A binder for this galectin from the frog genus Ranoidea faces a chemically mixed surface. Aromatic and charged side chains share a face built of strands and loops, and any polar group buried there gives up water and needs a new partner. The binder is a nanobody, whose three variable loops are CDR1, CDR2 and CDR3. Every structure and binding effect described here is computed, not measured.

Target sequence: MAADGVVLNHLNLQSGHCVEVKAIIPEGCKGFAINLGKDHKNYLLHFNARFDLHGDTHKIVCNSKEDNAWGVEQRESFFPFQEGSETSICFKYDKDKINVQLSSGENFSFPARFPSDVISFLSLEGIQLKCLTLE

Starting nanobody: QVQLQESGGGLVQAGGSLRLSCAASGTISRSYFMGWYRQAPGKEREFVATITYFGDAFYADSVKGRFTISRDNAKNTVYLQMNSLKPEDTAVYYCAVLGWRGGRDDYWGQGTQVTVSS

Co-folded model of the target and the binder:
């Protein structure tokens, strides 16, 4: 049984292409996650915005998971999210990295730590999906 | 409604070990975290560890490498193995069931005392 929230298998996000996630951050949100990879044990990117979660306050924490083992965390210096607001996040998959573009203007990249022909899995946790767009 | 019952606290010498358990009554959504927080006298409650339904564990820096959180989904039970205990670990330890939103979806136990003597 999958966790609460959206799970999409067969996403088929190929290198050079992007997915845009438009979503509503609920009032009272402790945090949310957007996961991209092969399945729930294999994330090329775990994008975790923490309002007050896992001991972090207002922190973007990204990581990878390979065969259910977490990699090294990457933490960003900005947190442009607000409870109760809409947000849009674009993920562009390039062969060796995922580029993340936030609708507030911030961007960063996350290294692709294991090989994948396509990103076939997307899940959302703690956030309310409005629209997914593949380009 | 979920009710939480902690057990396994007590008095132990520095360098020793304790294993805390917390059984939850009722049904817990797979989207919820289970975890442990602690509160020393005169201090605010602080995060110790959380674990997802799928076994992904997160720890406070002060306990990494010494504490291990685990859960048994069939028994709705979370455990905290505490090794290499220090006097600074002395606190009331609270079990929690936590959702992605605060307030209404959180459940807390009554706490169990852990005292580490030097």
């Amino acid at each position: 049984m999958a966790a609460d929230g959206v799970v999409l298998n067969h996403l088929n996000l190929q290198s050079g292409h992007c997915v845009e996630v438009k979503a509503i951050i609920p009032e009272g949100c402790k945090g949310f996650a957007i996961n991209l990879g092969k399945d729930h044990k294999n994330y090329l990117l775990h994008f975790n915005a923490r309002f007050d979660l896992h001991g972090d306050t207002h922190k973007i924490v990204c990581n990878s998971k390979e065969d259910n083992a977490w990699g090294v965390e990457q933490r960003e210096s900005f947190f442009p999210f607000q409870e109760g607001s809409e947000t849009s996040i674009c993920f562009k998959y390039d062969k060796d990295k995922i580029n993340v573009q936030l609708s507030s203007g911030e961007n960063f990249s996350f290294p692709a730590r294991f090989p994948s022909d396509v990103i076939s899995f997307l899940s959302l946790e703690g956030i309310q999906l409005k629209c997914l767009t593949l380009e | 409604q979920v009710q939480l019952q902690e057990s396994g606290g007590g008095l132990v010498q520095a360098g020793g070990s304790l294993r805390l358990s917390c059984a939850a009554s009722g049904t817990i959504s797979r989207s919820y975290f289970m975890g442990w927080y602690r509160q020393a006298p005169g201090k605010e409650r602080e995060f110790v560890a959380t674990i997802t339904y799928f076994g992904d564990a997160f720890y406070a820096d002060s306990v990494k490498g010494r504490f291990t959180i685990s859960r048994d989904n069939a028994k709705n039970t979370v455990y905290l193995q505490m090794n290499s205990l220090k006097p600074e670990d002395t606190a009331v330890y609270y079990c929690a069931v936590l959702g992605w939103r605060g307030g209404r979806d959180d459940y807390w136990g009554q706490g169990t005392q852990v005292t580490v003597s030097s």

Residues are numbered sequentially along each chain, without an antibody scheme. Substitutions always refer to the nanobody, and each candidate is built on and compared with the running best, initially the starting design.

## Candidate 1: two CDR3 glycines

Gly99 and Gly102 hydrogen-bond through their backbones to the target's Lys30 and Gly28, respectively. What do Gly99Glu and Gly102Ala do?

The candidate is a far better predicted binder and becomes the running best. Glu99 keeps the backbone bond, while Ala102 only grazes target Gly28 and Lys30. These contacts do not explain the gain, though replacing glycines may stiffen the loop.

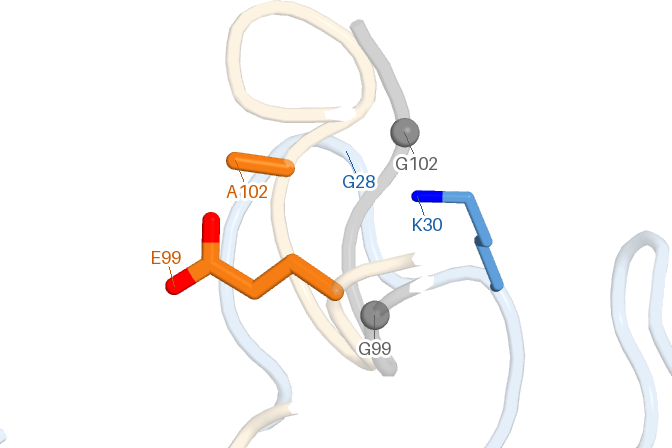
Gly99Glu and Gly102Ala near target Gly28 and Lys30, with old side chains gray, new ones orange and target residues blue. Dashes in these pictures mark polar contacts in a single prediction; the description keeps to bonds found in a majority of the models.

## Candidate 2: all three loops

Phe33 in CDR1 rests on target Leu53, Ala57 in CDR2 makes a backbone hydrogen bond to target Trp70, and Arg104 in CDR3 has no lasting contact. How do Phe33Tyr, Ala57Thr and Arg104Tyr fare?

Their predicted effect is strongly negative, so they are dropped. Tyr33 adds contact with target His54, Thr57 keeps the bond, and Tyr104 stays free. The binder's Ser31 loses touch with target Asp4, but no clear cause emerges.

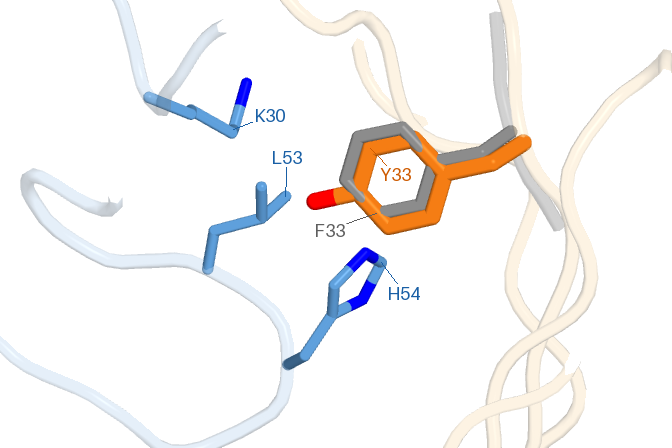
Phe33Tyr beside target Lys30, Leu53 and His54.

## Candidate 3: two arginines

Arg30 in CDR1 lies against target Asp4, and Arg101 in CDR3 against target Met1 and Pro26. What follows from Arg30Pro and Arg101Lys?

This better predicted binder takes over as the running best. Pro30 makes no regular contact, and Lys101 retains only target Pro26. Since contacts are lost, the gain may come from loop shape.

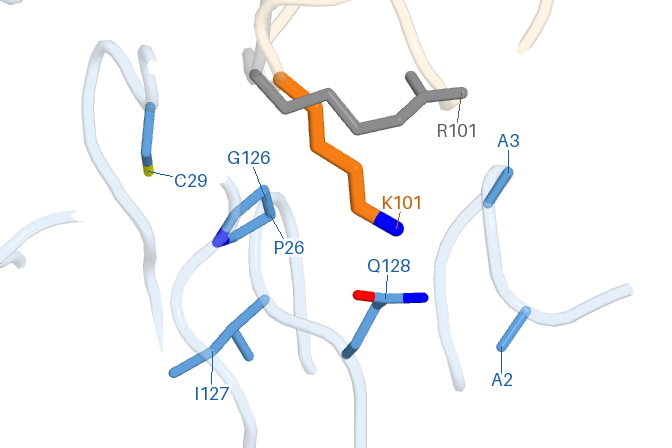
Arg101Lys among target residues including Pro26, Cys29 and Gly126.

## Candidate 4: a ring and an acid in CDR2

Phe54 sits against target Val7, His40 and Glu125. Asp56 hydrogen-bonds to target Tyr43, forms a salt bridge with Lys65 and touches Trp70, though it lies near the like charge of Glu125. What happens with Phe54Met and Asp56Tyr?

The result is a much poorer predicted binder and is set aside. It cannot be placed reliably on the target. Losing the ring, the salt bridge or both could be responsible.

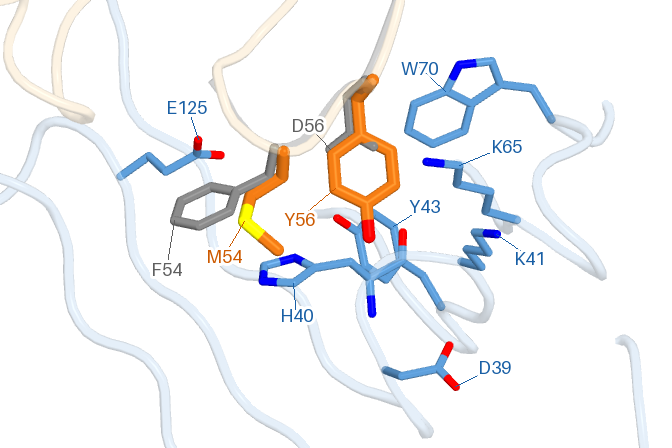
Phe54Met and Asp56Tyr, laid onto the earlier pose, near target His40, Tyr43, Lys65 and Glu125.

## Candidate 5: three small residues

In CDR1, Ser29 has no stable partner and Ser31 hydrogen-bonds to the backbone of target Ala3. Gly55 in CDR2 brushes target Lys65. How does the design respond to Ser29Asn, Ser31Tyr and Gly55Ala?

The predicted effect is negative, and the running best stands. Asn29 skims target Asp4, Tyr31 leans on target Gly5, and Ala55 has no consistent contact. The lost serine hydrogen bond is one possible cost.

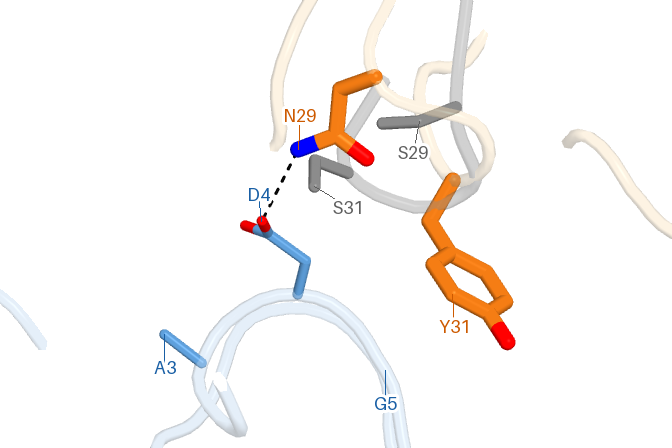
Ser29Asn and Ser31Tyr near target Ala3, Asp4 and Gly5.

## Candidate 6: positions 31 and 101

Ser31 bonds to the backbone of target Ala3, and Lys101 touches target Pro26. What do Ser31Gly and Lys101Asn bring?

They give a poorer predicted binder and are not kept. Gly31 makes a backbone hydrogen bond to target Asp4, while Asn101 touches target Pro26 and Cys29 and bonds to the Gly126 backbone. Again the Ser31 hydroxyl is gone, which may outweigh these additions.

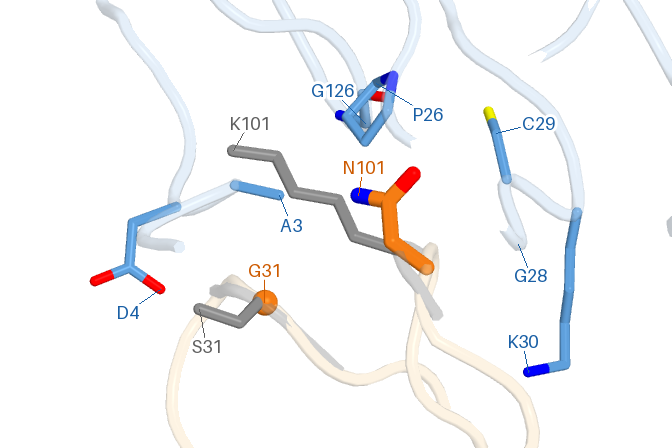
Ser31Gly and Lys101Asn with target residues including Asp4, Pro26, Cys29 and Gly126.

## Candidate 7: CDR1 and Phe58

Ser29 and Pro30 have no lasting contacts, while Phe58 in CDR2 nestles among target His46, His54 and Trp70. What comes of Ser29Tyr, Pro30His and Phe58Val?

The predicted effect is sharply negative, and the candidate is discarded. No dependable binding position emerges. Valine is probably too short to reach those aromatic side chains, although the CDR1 changes may contribute.

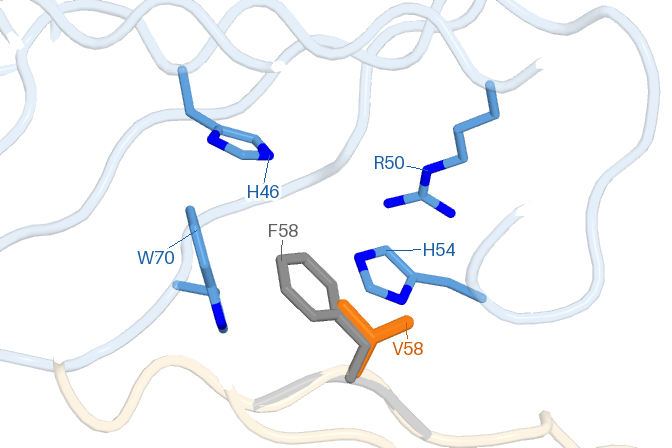
Phe58Val, laid onto the earlier pose, beside target His46, Arg50, His54 and Trp70.

## Candidate 8: positions 99 and 103

In CDR3, Glu99 has its backbone bond to target Lys30, and Gly103 has no regular contact. How do Glu99Gly and Gly103Ala compare?

This is a far poorer predicted binder, leaving the running best unchanged. Gly99 keeps the bond and Ala103 grazes target Lys30, but the nanobody shifts, and its Phe54 leaves target His40 and Glu125. An altered CDR3 shape may have moved the whole interface.

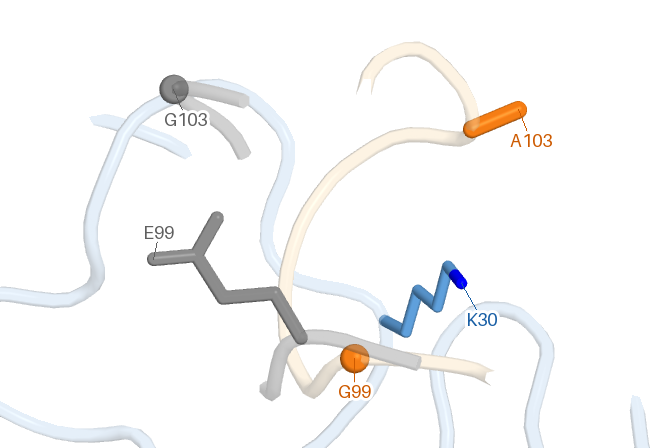
Glu99Gly and Gly103Ala near target Lys30.

## Candidate 9: position 54

Phe54 in CDR2 contacts target Val7, His40 and Glu125. What does Phe54Pro do alone?

Its predicted effect is negative, so phenylalanine stays. Proline loses target Val7 and scarcely reaches the other two. The large ring probably supplies useful packing, though proline also constrains the backbone.

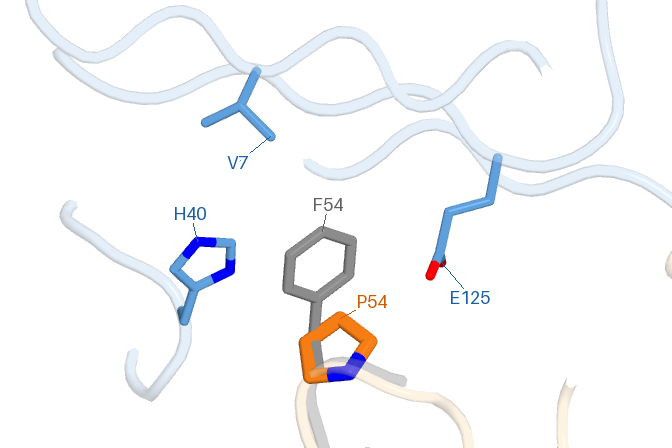
Phe54Pro beside target Val7, His40 and Glu125.

## Candidate 10: CDR1 and CDR3

Neither Pro30 nor Arg104 holds a target contact, and Glu99 bonds through its backbone to target Lys30. What results from Pro30Ser, Glu99Gly and Arg104Tyr?

A better predicted binder results, and it is the new running best. Ser30 and Tyr104 remain free, and Gly99 preserves the bond. The binder's Ala102 trades contact with target Gly28 for a backbone hydrogen bond with Glu27, which may help. Two of these substitutions appeared in poorer candidates, so context evidently matters.

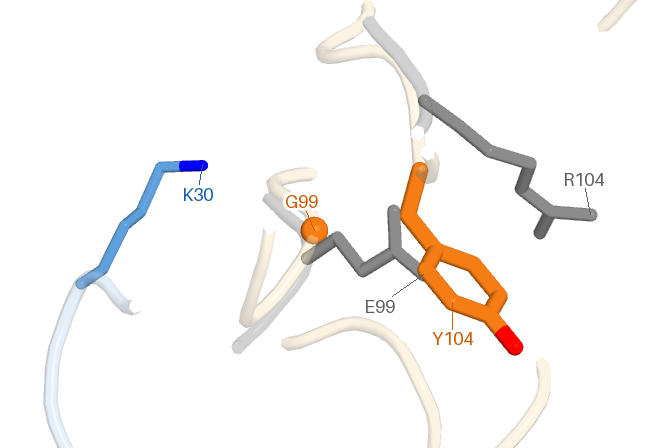
Glu99Gly and Arg104Tyr with target Lys30.

## Candidate 11: leucines in CDR2

Phe54 still meets target Val7, His40 and Glu125, and Asp56 engages target Tyr43, Lys65 and Trp70. What about Phe54Leu and Asp56Leu?

The pair has a strongly negative predicted effect and is rejected. The nanobody's placement becomes uncertain. Leucine offers neither an aromatic face nor a charge, and either loss could matter.

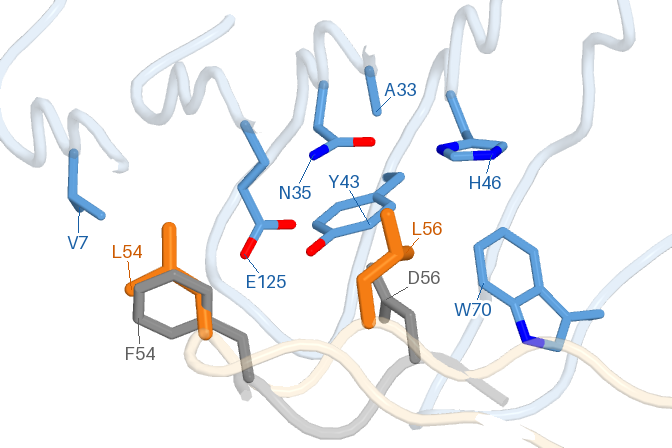
Phe54Leu and Asp56Leu among target residues including Val7, Tyr43, Trp70 and Glu125.

## Candidate 12: positions 56 and 58

In CDR2, Asp56 pairs with target Tyr43 and Lys65, and Phe58 contacts target His46, His54 and Trp70. What is the effect of Asp56Glu and Phe58Met?

The candidate is a much poorer predicted binder and goes no further. Its modelled position is unreliable. Charge and hydrophobic character are both preserved, suggesting that the acid's length, the ring's shape or both are important.

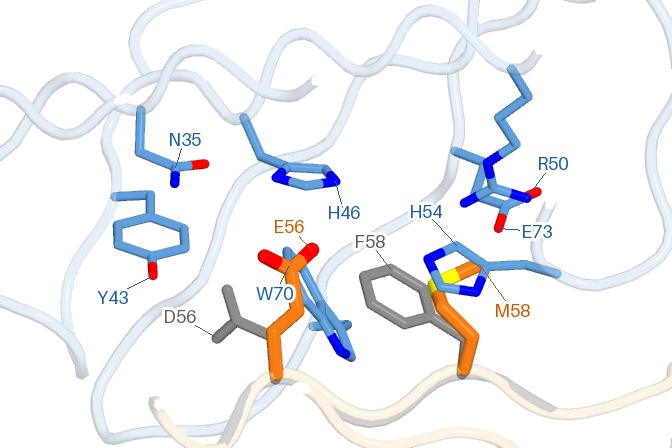
Asp56Glu and Phe58Met, laid onto the earlier pose, near target residues including Tyr43, His46, His54 and Trp70.

## Candidate 13: positions 98 and 99

In CDR3, Leu98 only brushes target Lys30, while Gly99 makes a backbone bond to it. How do Leu98Ser and Gly99Glu fare?

The predicted effect is heavily negative, and neither is kept. Both new residues merely graze target Lys30, and the binder's Ala102 loses its bond with target Glu27. Glu99 held the Lys30 bond in earlier designs, so losing leucine may be what unsettles the loop.

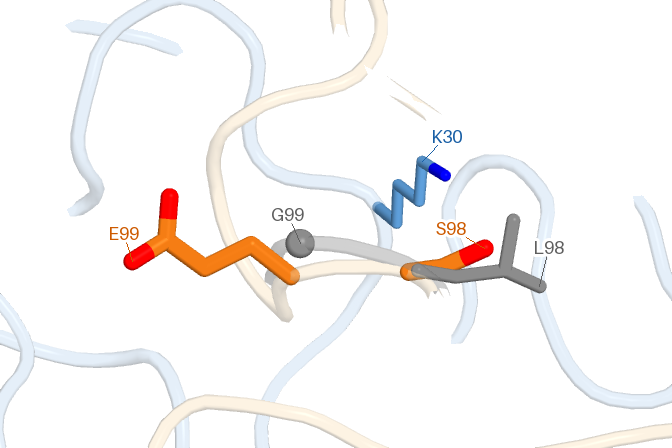
Leu98Ser and Gly99Glu beside target Lys30.

## Candidate 14: position 101

Lys101 in CDR3 now forms a salt bridge with target Asp4 and touches Pro26. What does Lys101Asn do alone?

It yields a better predicted binder, which becomes the running best. Asn101 keeps target Pro26 without the salt bridge, and the binder's Tyr104 gains contact with target Ala2. The bridge may have been worth little against the cost of ordering a long lysine. This casts suspicion on Ser31Gly in candidate 6, although the background differs.

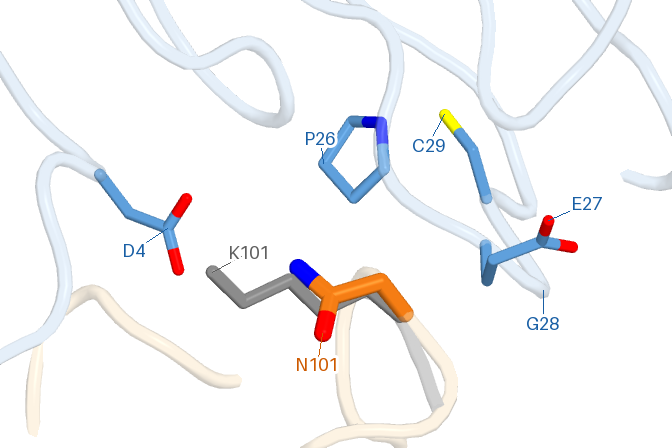
Lys101Asn near target Asp4, Pro26, Glu27, Gly28 and Cys29.

## Candidate 15: position 98

Leu98 in CDR3 has only a faint contact with target Lys30. What happens with Leu98Gly?

The predicted effect is strongly negative, so leucine remains. No trustworthy arrangement of the complex is found. Together with candidate 13, this suggests that leucine supports the shape of CDR3.

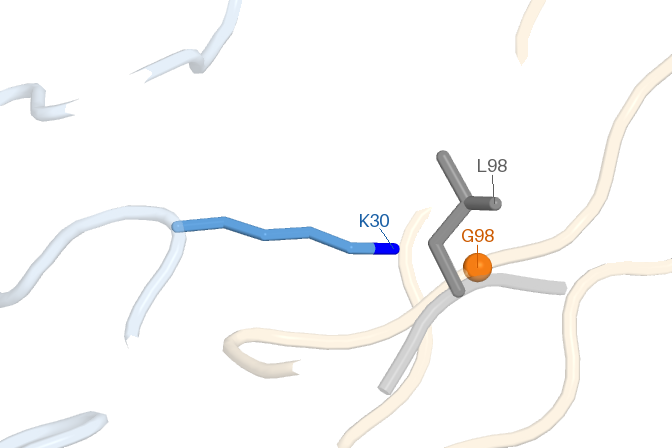
Leu98Gly beside target Lys30.

## What the target asks of a binder

Candidate 14 is the overall best, a far better predicted binder than the start, with a confidently modelled interface. Its net substitutions are Arg30Ser, Arg101Asn, Gly102Ala and Arg104Tyr.

Final nanobody: QVQLQESGGGLVQAGGSLRLSCAASGTISSSYFMGWYRQAPGKEREFVATITYFGDAFYADSVKGRFTISRDNAKNTVYLQMNSLKPEDTAVYYCAVLGWNAGYDDYWGQGTQVTVSS

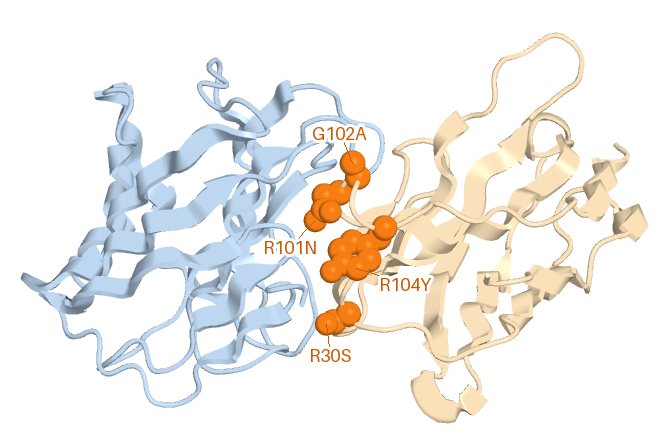
The final complex, with the target pale blue, the binder pale orange and side chains that differ from the start as orange spheres.

In CDR2, the predictions favor an aromatic ring at position 54 against target Val7, His40 and Glu125, a short acid at 56 for target Tyr43 and Lys65, and another ring at 58 among target His46, His54 and Trp70. Only position 54 was changed alone, so the other two preferences are less certain.

In CDR3, they favor a bulky hydrophobic residue at 98, asparagine over lysine at 101, and a loop shape that lets the backbone at 99, 100 and 102 bond to target Lys30 and Glu27. Trp100 against target Leu53 and Glu125, Asp106 paired with target Lys30, and framework Phe47 and CDR2 Thr50 at target His54 also carry the modelled interface, but were never varied.

Position 30 tolerates very different side chains, whereas every candidate that replaces Ser31 or Phe33 is a poorer predicted binder, always alongside other changes. Above all, the predictions argue against removing the CDR2 rings, replacing Asp56 or shrinking Leu98, however little it touches the target.